The site on this thioesterase from Alphaproteobacteria posed a problem of mixed chemistry. Its strands displayed valine, leucine, methionine and phenylalanine among arginines and glutamates, and a short loop at one side offered backbone groups and hydroxyls. A binder had to cover the nonpolar surface while accommodating the charges and polar groups around it. All structures and binding effects described here were computed, and none was measured.

Target sequence: MAETYRGVAFPWLCDQQGHLTTSQYMLMFDVASYHLMDLLTRGIGDDPALSWADVRHEIDYRAEVPAGALVVIDSMIEAMGTSSLRAVHEMRSTDGALIHARMLAVSVRFDKAARRSAPLSPALRERAAALLPVAEPTA

Starting design, an 88-residue minibinder: HGGSLSPDEAIAELRRVAEALRAGRMTVDEAKARLREIAEGANNPEASQEVQDIANVAEWLDDPNDVIVDIRWQIRRFLRPIAEAARQ

Backbone model:
Amino acid sequence: MAETYRGVAFPWLCDQQGHLTTSQYMLMFDVASYHLMDLLTRGIGDDPALSWADVRHEIDYRAEVPAGALVVIDSMIEAMGTSSLRAVHEMRSTDGALIHARMLAVSVRFDKAARRSAPLSPALRERAAALLPVAEPTA
Amino acid sequence: HGGSLSPDEAIAELRRVAEALRAGRMTVDEAKARLREIAEGANNPEASQEVQDIANVAEWLDDPNDVIVDIRWQIRRFLRPIAEAARQ
Repeated sequence: MAETYRGVAFPWLCDQQGHLTTSQYMLMFDVASYHLMDLLTRGIGDDPALSWADVRHEIDYRAEVPAGALVVIDSMIEAMGTSSLRAVHEMRSTDGALIHARMLAVSVRFDKAARRSAPLSPALRERAAALLPVAEPTA
Repeated sequence: HGGSLSPDEAIAELRRVAEALRAGRMTVDEAKARLREIAEGANNPEASQEVQDIANVAEWLDDPNDVIVDIRWQIRRFLRPIAEAARQ
């Protein structure tokens, strides 16, 4: 996993119970997604004809984030197709003792002019492969 | 629910779609249609929704391998746990 976000649940981001609002979880996951994509694309020649389509998010909320808590998001690539990436983002406390939330995201490389998916470049595939988990243990 | 497919049967049908795509016996467009049929045929609401989610993502995909990955990931991540829970 790579660290893709670090921040604070400032009181003005929290509800009347003093907990981070769900919209702020999504905003923080969106920031993590931008940093993950930068890790994949940094220094590779950009193709202005291609974009990313965010086609699916699933968020599992595991523990409330109290006002003033420090938040970290770690990200990895869980699966990769010809044109598609499936990422996992895990929001946690700084010591890792508490998992606050997890987001599963599906992104598709997209050719804007052709209005169709486009293959991941070889360089991008190599970087995404480096962010795949070590082969899962027997489970 | 409205269909007859158990979660295990839905998984079996999904695996047949993935194999047909891999073997070149099914096009991506045919797979998209089949995925929606499987979702409608599922008798477990959670399984039906997860298959529908496969179909929804597939609408963005043009390469058979991407649909295969979509199917396999959803089986592993979501459908197997649903099928295990349904057997209990």

Each variant was made from the running best, initially the starting design. Substitutions were always in the binder.

For D66→E, the predicted effect on binding was strongly unfavorable. Binder D66, in helix 4, had rested against the target loop G81–S83, hydrogen bonding to the backbone of T82, S83 and S84 and to both serine side chains. With glutamate, no reliable bound arrangement emerged. The charge was unchanged, so the extra methylene probably carried the carboxylate beyond the spot where those bonds could form.

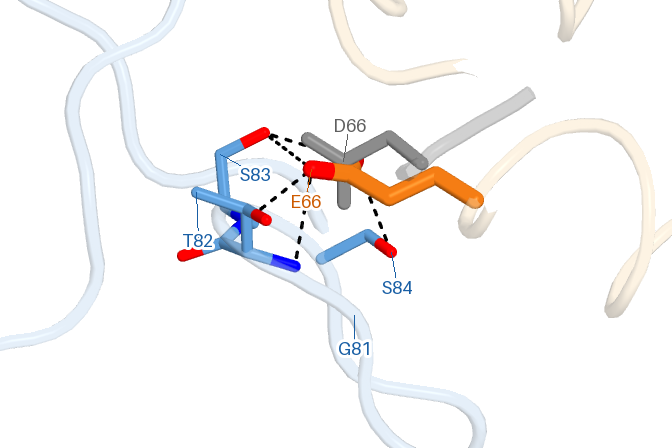
Binder D66→E beside target G81, T82, S83 and S84, with the old side chain gray, the new one orange and target residues blue. Throughout, dashed lines are the polar contacts of just the one model drawn; only those that persist from model to model count as bonds in the text.

Bottom line on R77→H: improved predicted binding. In helix 4, the arginine had formed a salt bridge with target E78 but lay near the positive target R102. Histidine hydrogen bonded to E78 and lay against target L104, plausibly keeping a polar partner while easing repulsion. Elsewhere, binder V69 gained contact with target R86 and binder Q74 bonded to target R56, while binder R76 lost its salt bridge to target E136. This variant became the running best.

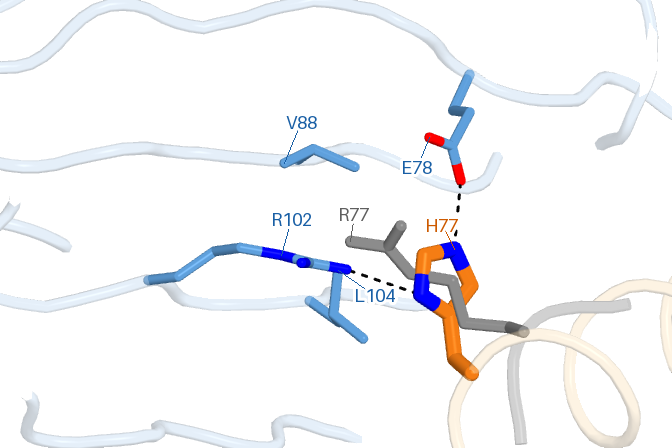
Binder R77→H with target E78, V88, R102 and L104.

With V69→A in place, the binder was expected to bind much worse. The helix 4 valine had leaned on target M80 and R86, whereas alanine only grazed them and G81. Removing two methyl groups probably left this patch underfilled, and a new contact between binder H77 and target E78 did not compensate.

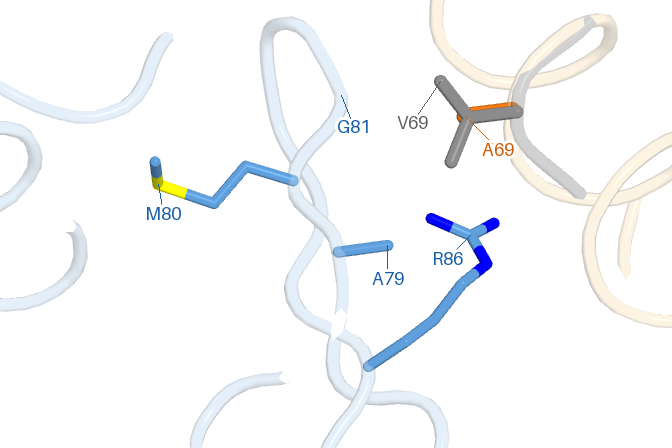
Binder V69→A with target A79, M80, G81 and R86.

The complex bearing D66→Y/F78→Y was predicted to be far looser than with the running best, and the binder could not be placed with confidence. Binder F78, in helix 4, had covered target E58 and L104. A bulky ring at position 66 seemed a poor replacement for the carboxylate at the target loop, although this variant did not separate the two substitutions.

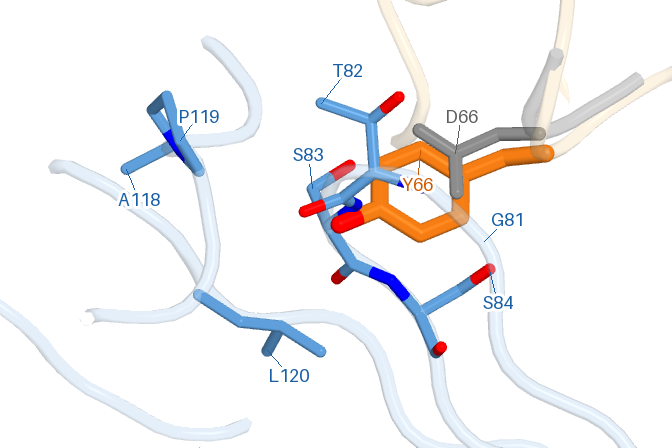
Binder D66→Y, laid onto the earlier design's pose, with target G81–S84 and A118–L120.

When E50→K/L61→M went into the binder, modelled affinity held about level. In helix 3, E50 had paired with target R56 while lying near the like-charged target E58. Lysine reversed this, pairing with E58 and approaching R56. In the binder loop, methionine only brushed target V108, where leucine had been seated, and binder Q74 lost its bond to target R56. Exchanging one attraction and one repulsion for their opposites may have changed little overall. Neither substitution was kept.

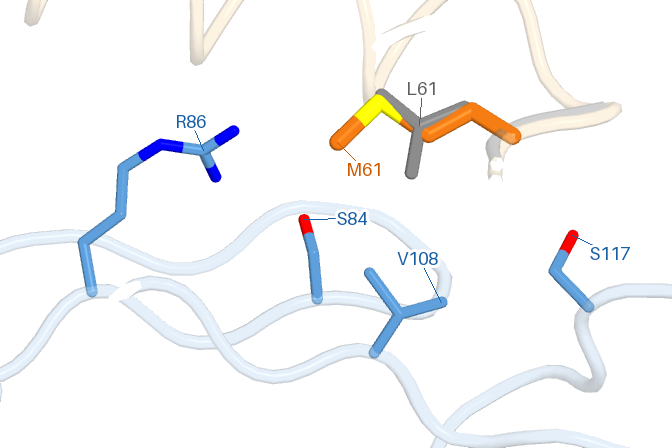
Binder L61→M with target S84, R86, V108 and S117.

Change: V57→A/D70→S. Predicted hold on the target: much looser. The helix 3 valine had fitted against target V55 and R56, but alanine scarcely reached V55. In helix 4, serine replaced the aspartate's packing and salt bridge at target R86 with a hydrogen bond. Binder Q74 also lost its bond to target R56. Reduced nonpolar coverage was a plausible cost, but neither substitution was tested alone.

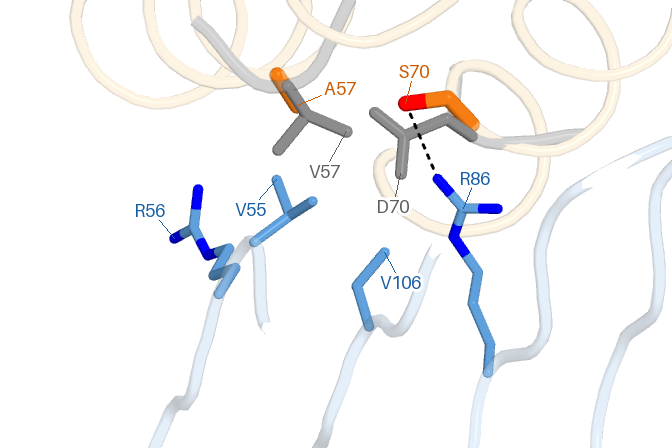
Binder V57→A/D70→S with target V55, R56, R86 and V106.

For V69→W/F78→Q, the computed effect on binding was very unfavorable, with no dependable model of the complex. Tryptophan may have been too large for the valine's place beside target M80 and R86, while glutamine removed the ring that had covered target E58 and L104. Either could have been responsible.

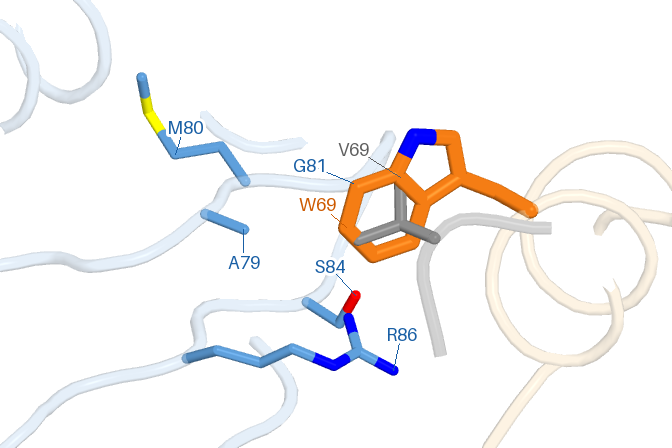
Binder V69→W with target A79, M80, G81, S84 and R86.

Bottom line on D53→N/G70 was set by two substitutions, D53→N/D70→G: better computed binding. In helix 3, asparagine stayed against target R56, with a hydrogen bond replacing the salt bridge. Glycine gave up the salt bridge to target R86 and hardly met that residue. Binder E50 and Q74 also lost their bonds to target R56, and binder V69 its contact with R86. These losses did not explain the gain, though removing two carboxylates might have lowered the cost of shedding water. Both substitutions joined H77 in the running best.

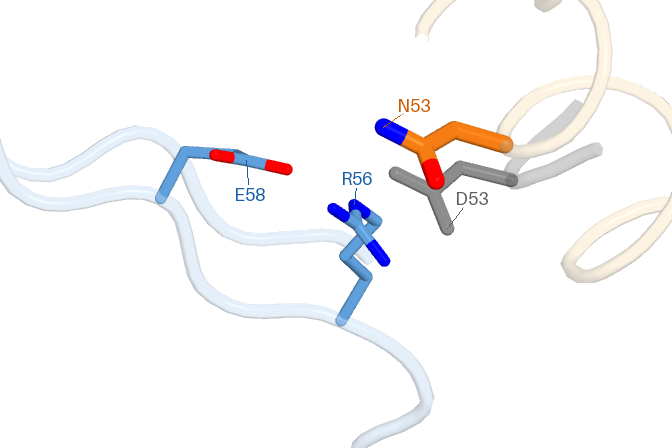
Binder D53→N with target R56 and E58.

With L61→F/D66→S in place, the binder was predicted to bind far worse, and its position on the target became uncertain. Serine lacked the charge and reach with which aspartate had engaged target T82–S84. Phenylalanine may also have crowded the leucine's place at target V108, but the two effects could not be separated.

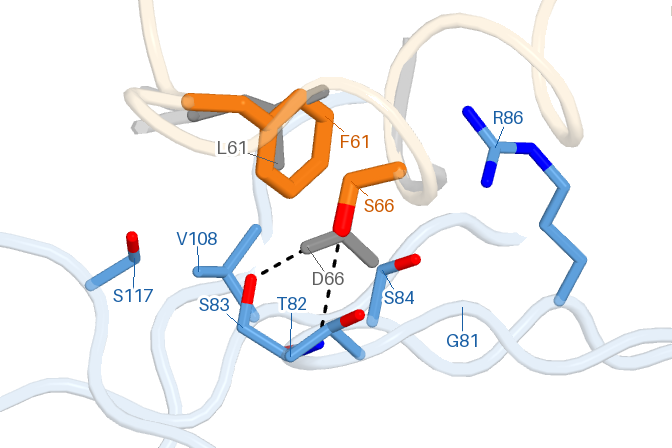
Binder L61→F/D66→S with target G81–S84, R86, V108 and S117.

The modelled complex bearing V57→T/G70→D was looser than with the running best. Aspartate restored the salt bridge to target R86, binder V69 regained contact with that arginine, and binder E50 paired again with target R56. Threonine, with a hydroxyl in place of one valine methyl, only skimmed target V55, R56, R86 and V106. The recovered salt bridges were evidently no guarantee of a better design, whether the cost lay at position 57, position 70 or both.

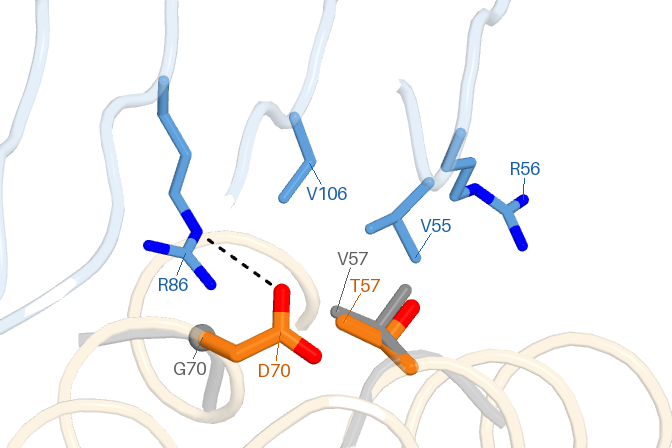
Binder V57→T/G70→D with target V55, R56, R86 and V106.

When D66→L/G70→A was introduced, predicted affinity fell sharply and no convincing binding mode remained. Leucine resembled aspartate in shape, but its side chain could not hydrogen bond to target T82–S84. That seemed a likelier cause than the methyl added near target R86, although alanine was not tested separately.

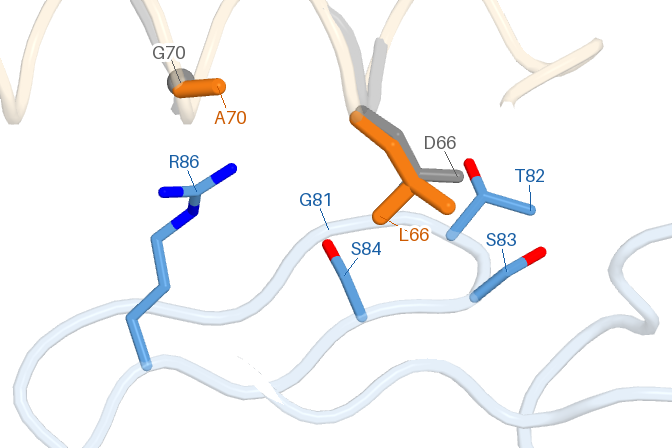
Binder D66→L/G70→A, laid onto the earlier design's pose, with target G81–S84 and R86.

Change: D63→G/F78→L. Computed hold on the target: far looser, with no trustworthy placement. Binder D63, in the loop, had touched and hydrogen bonded to target T82, and glycine removed that side chain while probably making the loop more flexible. Leucine offered less surface than phenylalanine to target E58 and L104. The share of each loss remained unknown.

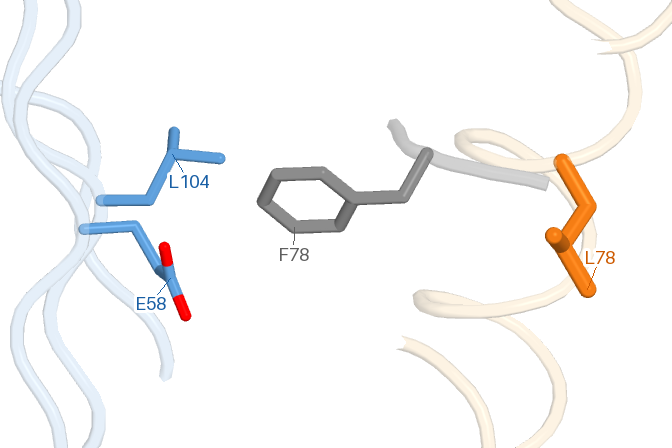
Binder F78→L, laid onto the earlier design's pose, with target E58 and L104.

For E50→M, the predicted effect on binding was markedly unfavorable. The glutamate had sat near target E58, so removing its charge might have been expected to help. Methionine found no lasting partner, binder D62 lost contact with target R116, and binder H77 gained packing against target E78. These small shifts did not explain so large a decline.

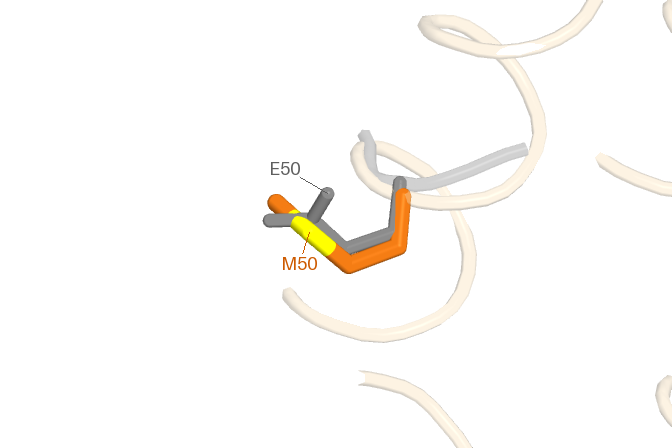
Binder E50→M, with no target residue close enough to be drawn.

Bottom line on R76→G/F78→Y: predicted binding essentially unaffected. Glycine removed a salt bridge from helix 4 to target E78. Tyrosine hydrogen bonded to target E58 in place of the phenylalanine's packing against E58 and L104, and binder H77 lost its contacts with target E78 and L104. The new bond may have offset the losses, or the lost contacts may have mattered little. The running best stayed unchanged.

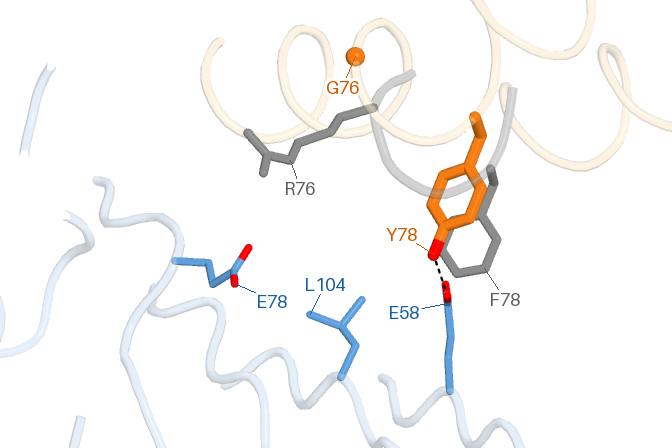
Binder R76→G/F78→Y with target E58, E78 and L104.

With L61→K in place, the binder was expected to bind much more weakly, and no well-defined complex emerged. Leucine had supplied a nonpolar contact to target V108. Lysine probably brought a charge that was costly to bury there, near the positive target R86. That reading fitted the earlier tolerance of uncharged methionine, albeit in a double substitution.

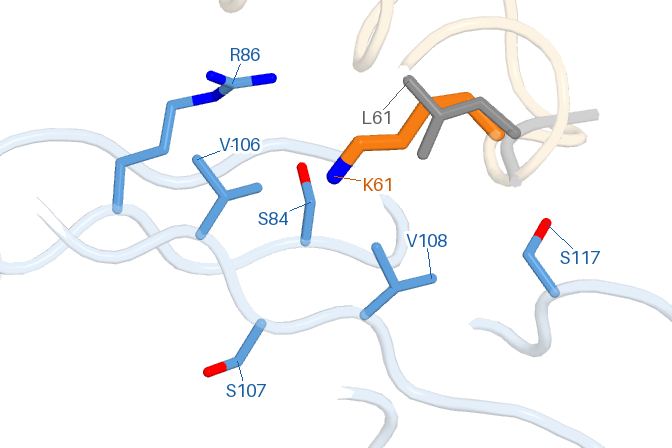
Binder L61→K, laid onto the earlier design's pose, with target S84, R86, V106–V108 and S117.

The complex bearing G70→P was computed to be far looser than with the running best, and its geometry was unresolved. Glycine had made only glancing contact with target R86, so there was little direct interaction to lose. More likely, proline's constrained ring and missing amide hydrogen disturbed helix 4, which also carried binder D66 and W73.

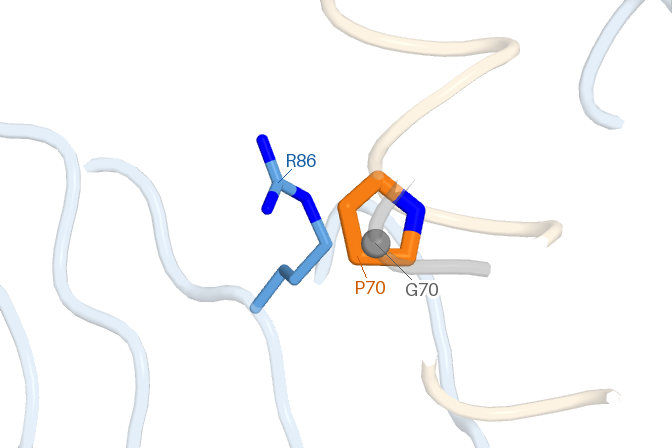
Binder G70→P with target R86.

When N53→D/D66→T went in, modelled affinity dropped steeply and the binder had no assured position. Position 53 returned to the aspartate that had paired with target R56 in earlier designs without preventing docking. Suspicion therefore fell more on threonine, whose neutral, branched side chain was unlikely to reproduce the carboxylate's bonds to target T82–S84.

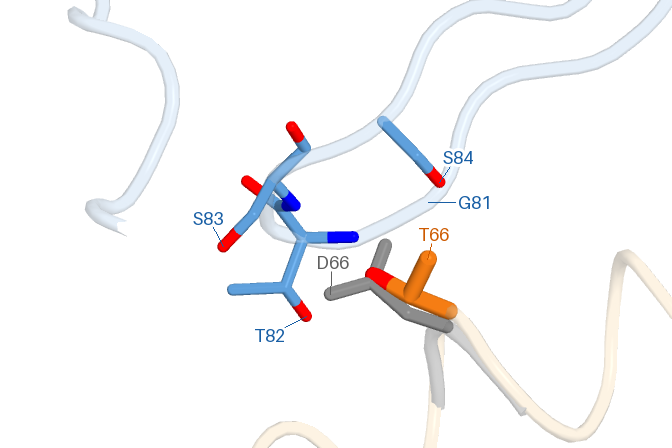
Binder D66→T, laid onto the earlier design's pose, with target G81–S84.

Change: D66→V/F78→M. Expected hold on the target: much looser, with no reliable bound structure. Valine offered only hydrocarbon to the polar target loop, and methionine replaced the flat ring over target L104 with a flexible chain. The result matched every other replacement of binder D66, though a cost from methionine could not be excluded.

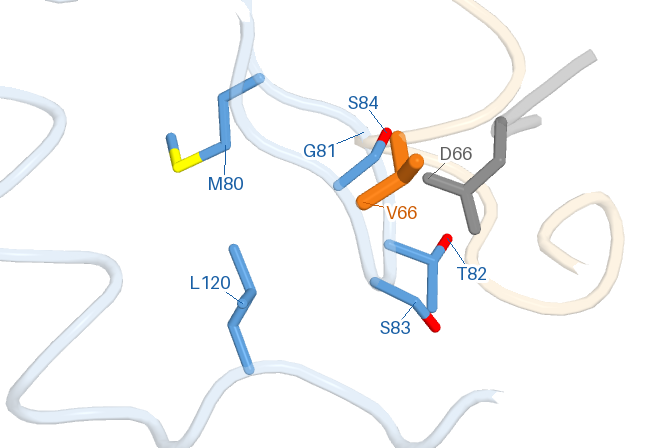
Binder D66→V, laid onto the earlier design's pose, with target M80–S84 and L120.

For W60→S/R76→N, the computed effect on binding was strongly unfavorable, and the binder could not be reliably located on the target. The helix 3 tryptophan had spanned target A53, V55 and F110, a nonpolar patch that serine could not cover. Asparagine removed the charge that had paired with target E78. Since an earlier variant had tolerated losing binder R76, the tryptophan was the likelier source of the decline.

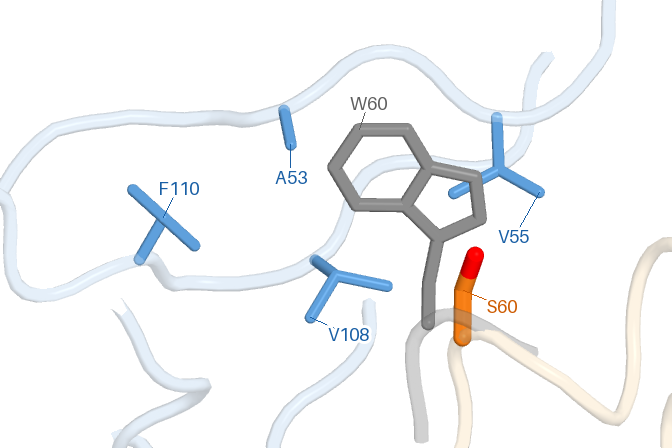
Binder W60→S with target A53, V55, V108 and F110.

The overall best design carried D53→N/D70→G/R77→H. It was predicted to bind far better than the starting design, and its interface was modelled with confidence.

Final sequence: HGGSLSPDEAIAELRRVAEALRAGRMTVDEAKARLREIAEGANNPEASQEVQNIANVAEWLDDPNDVIVGIRWQIRHFLRPIAEAARQ

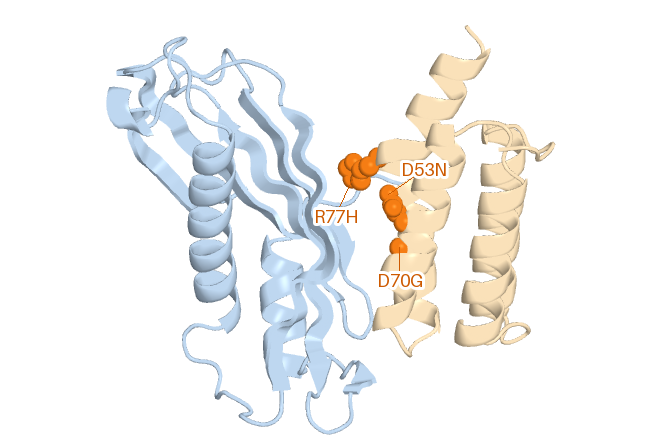
The whole final complex, with the target pale blue, the binder pale orange and side chains that differ from the start as orange spheres.

The predictions most consistently favored aspartate at binder position 66, bonded to the backbone and serine hydroxyls of target T82–S84. Every variant that replaced it fared far worse, even the single change to glutamate. Nearby, binder D62 and D63 bonded to target S117 and T82, respectively, though neither contribution was isolated.

Across the strands, the predictions favored nonpolar side chains of fitting size: binder W60 over target A53, V55 and F110, binder V57 against target V55 and R56, and binder L61 on target V108. Valine was preferred to alanine at position 69, although it was not among the steady contacts of the final design. Binder W73, never varied, lay across target E78, A79, R86 and L104. Position 78 accommodated phenylalanine, or tyrosine alongside R76→G. The evidence for positions 57, 60 and 78 came only from paired substitutions.

Near the target's arginines, the predictions favored largely neutral binder residues over additional salt bridges: histidine at 77, and asparagine at 53 together with glycine at 70. Removing charge was no general rule, as methionine at 50 showed. The models also argued against lysine at 61, proline at 70, and trimming the nonpolar side chains that covered the strands.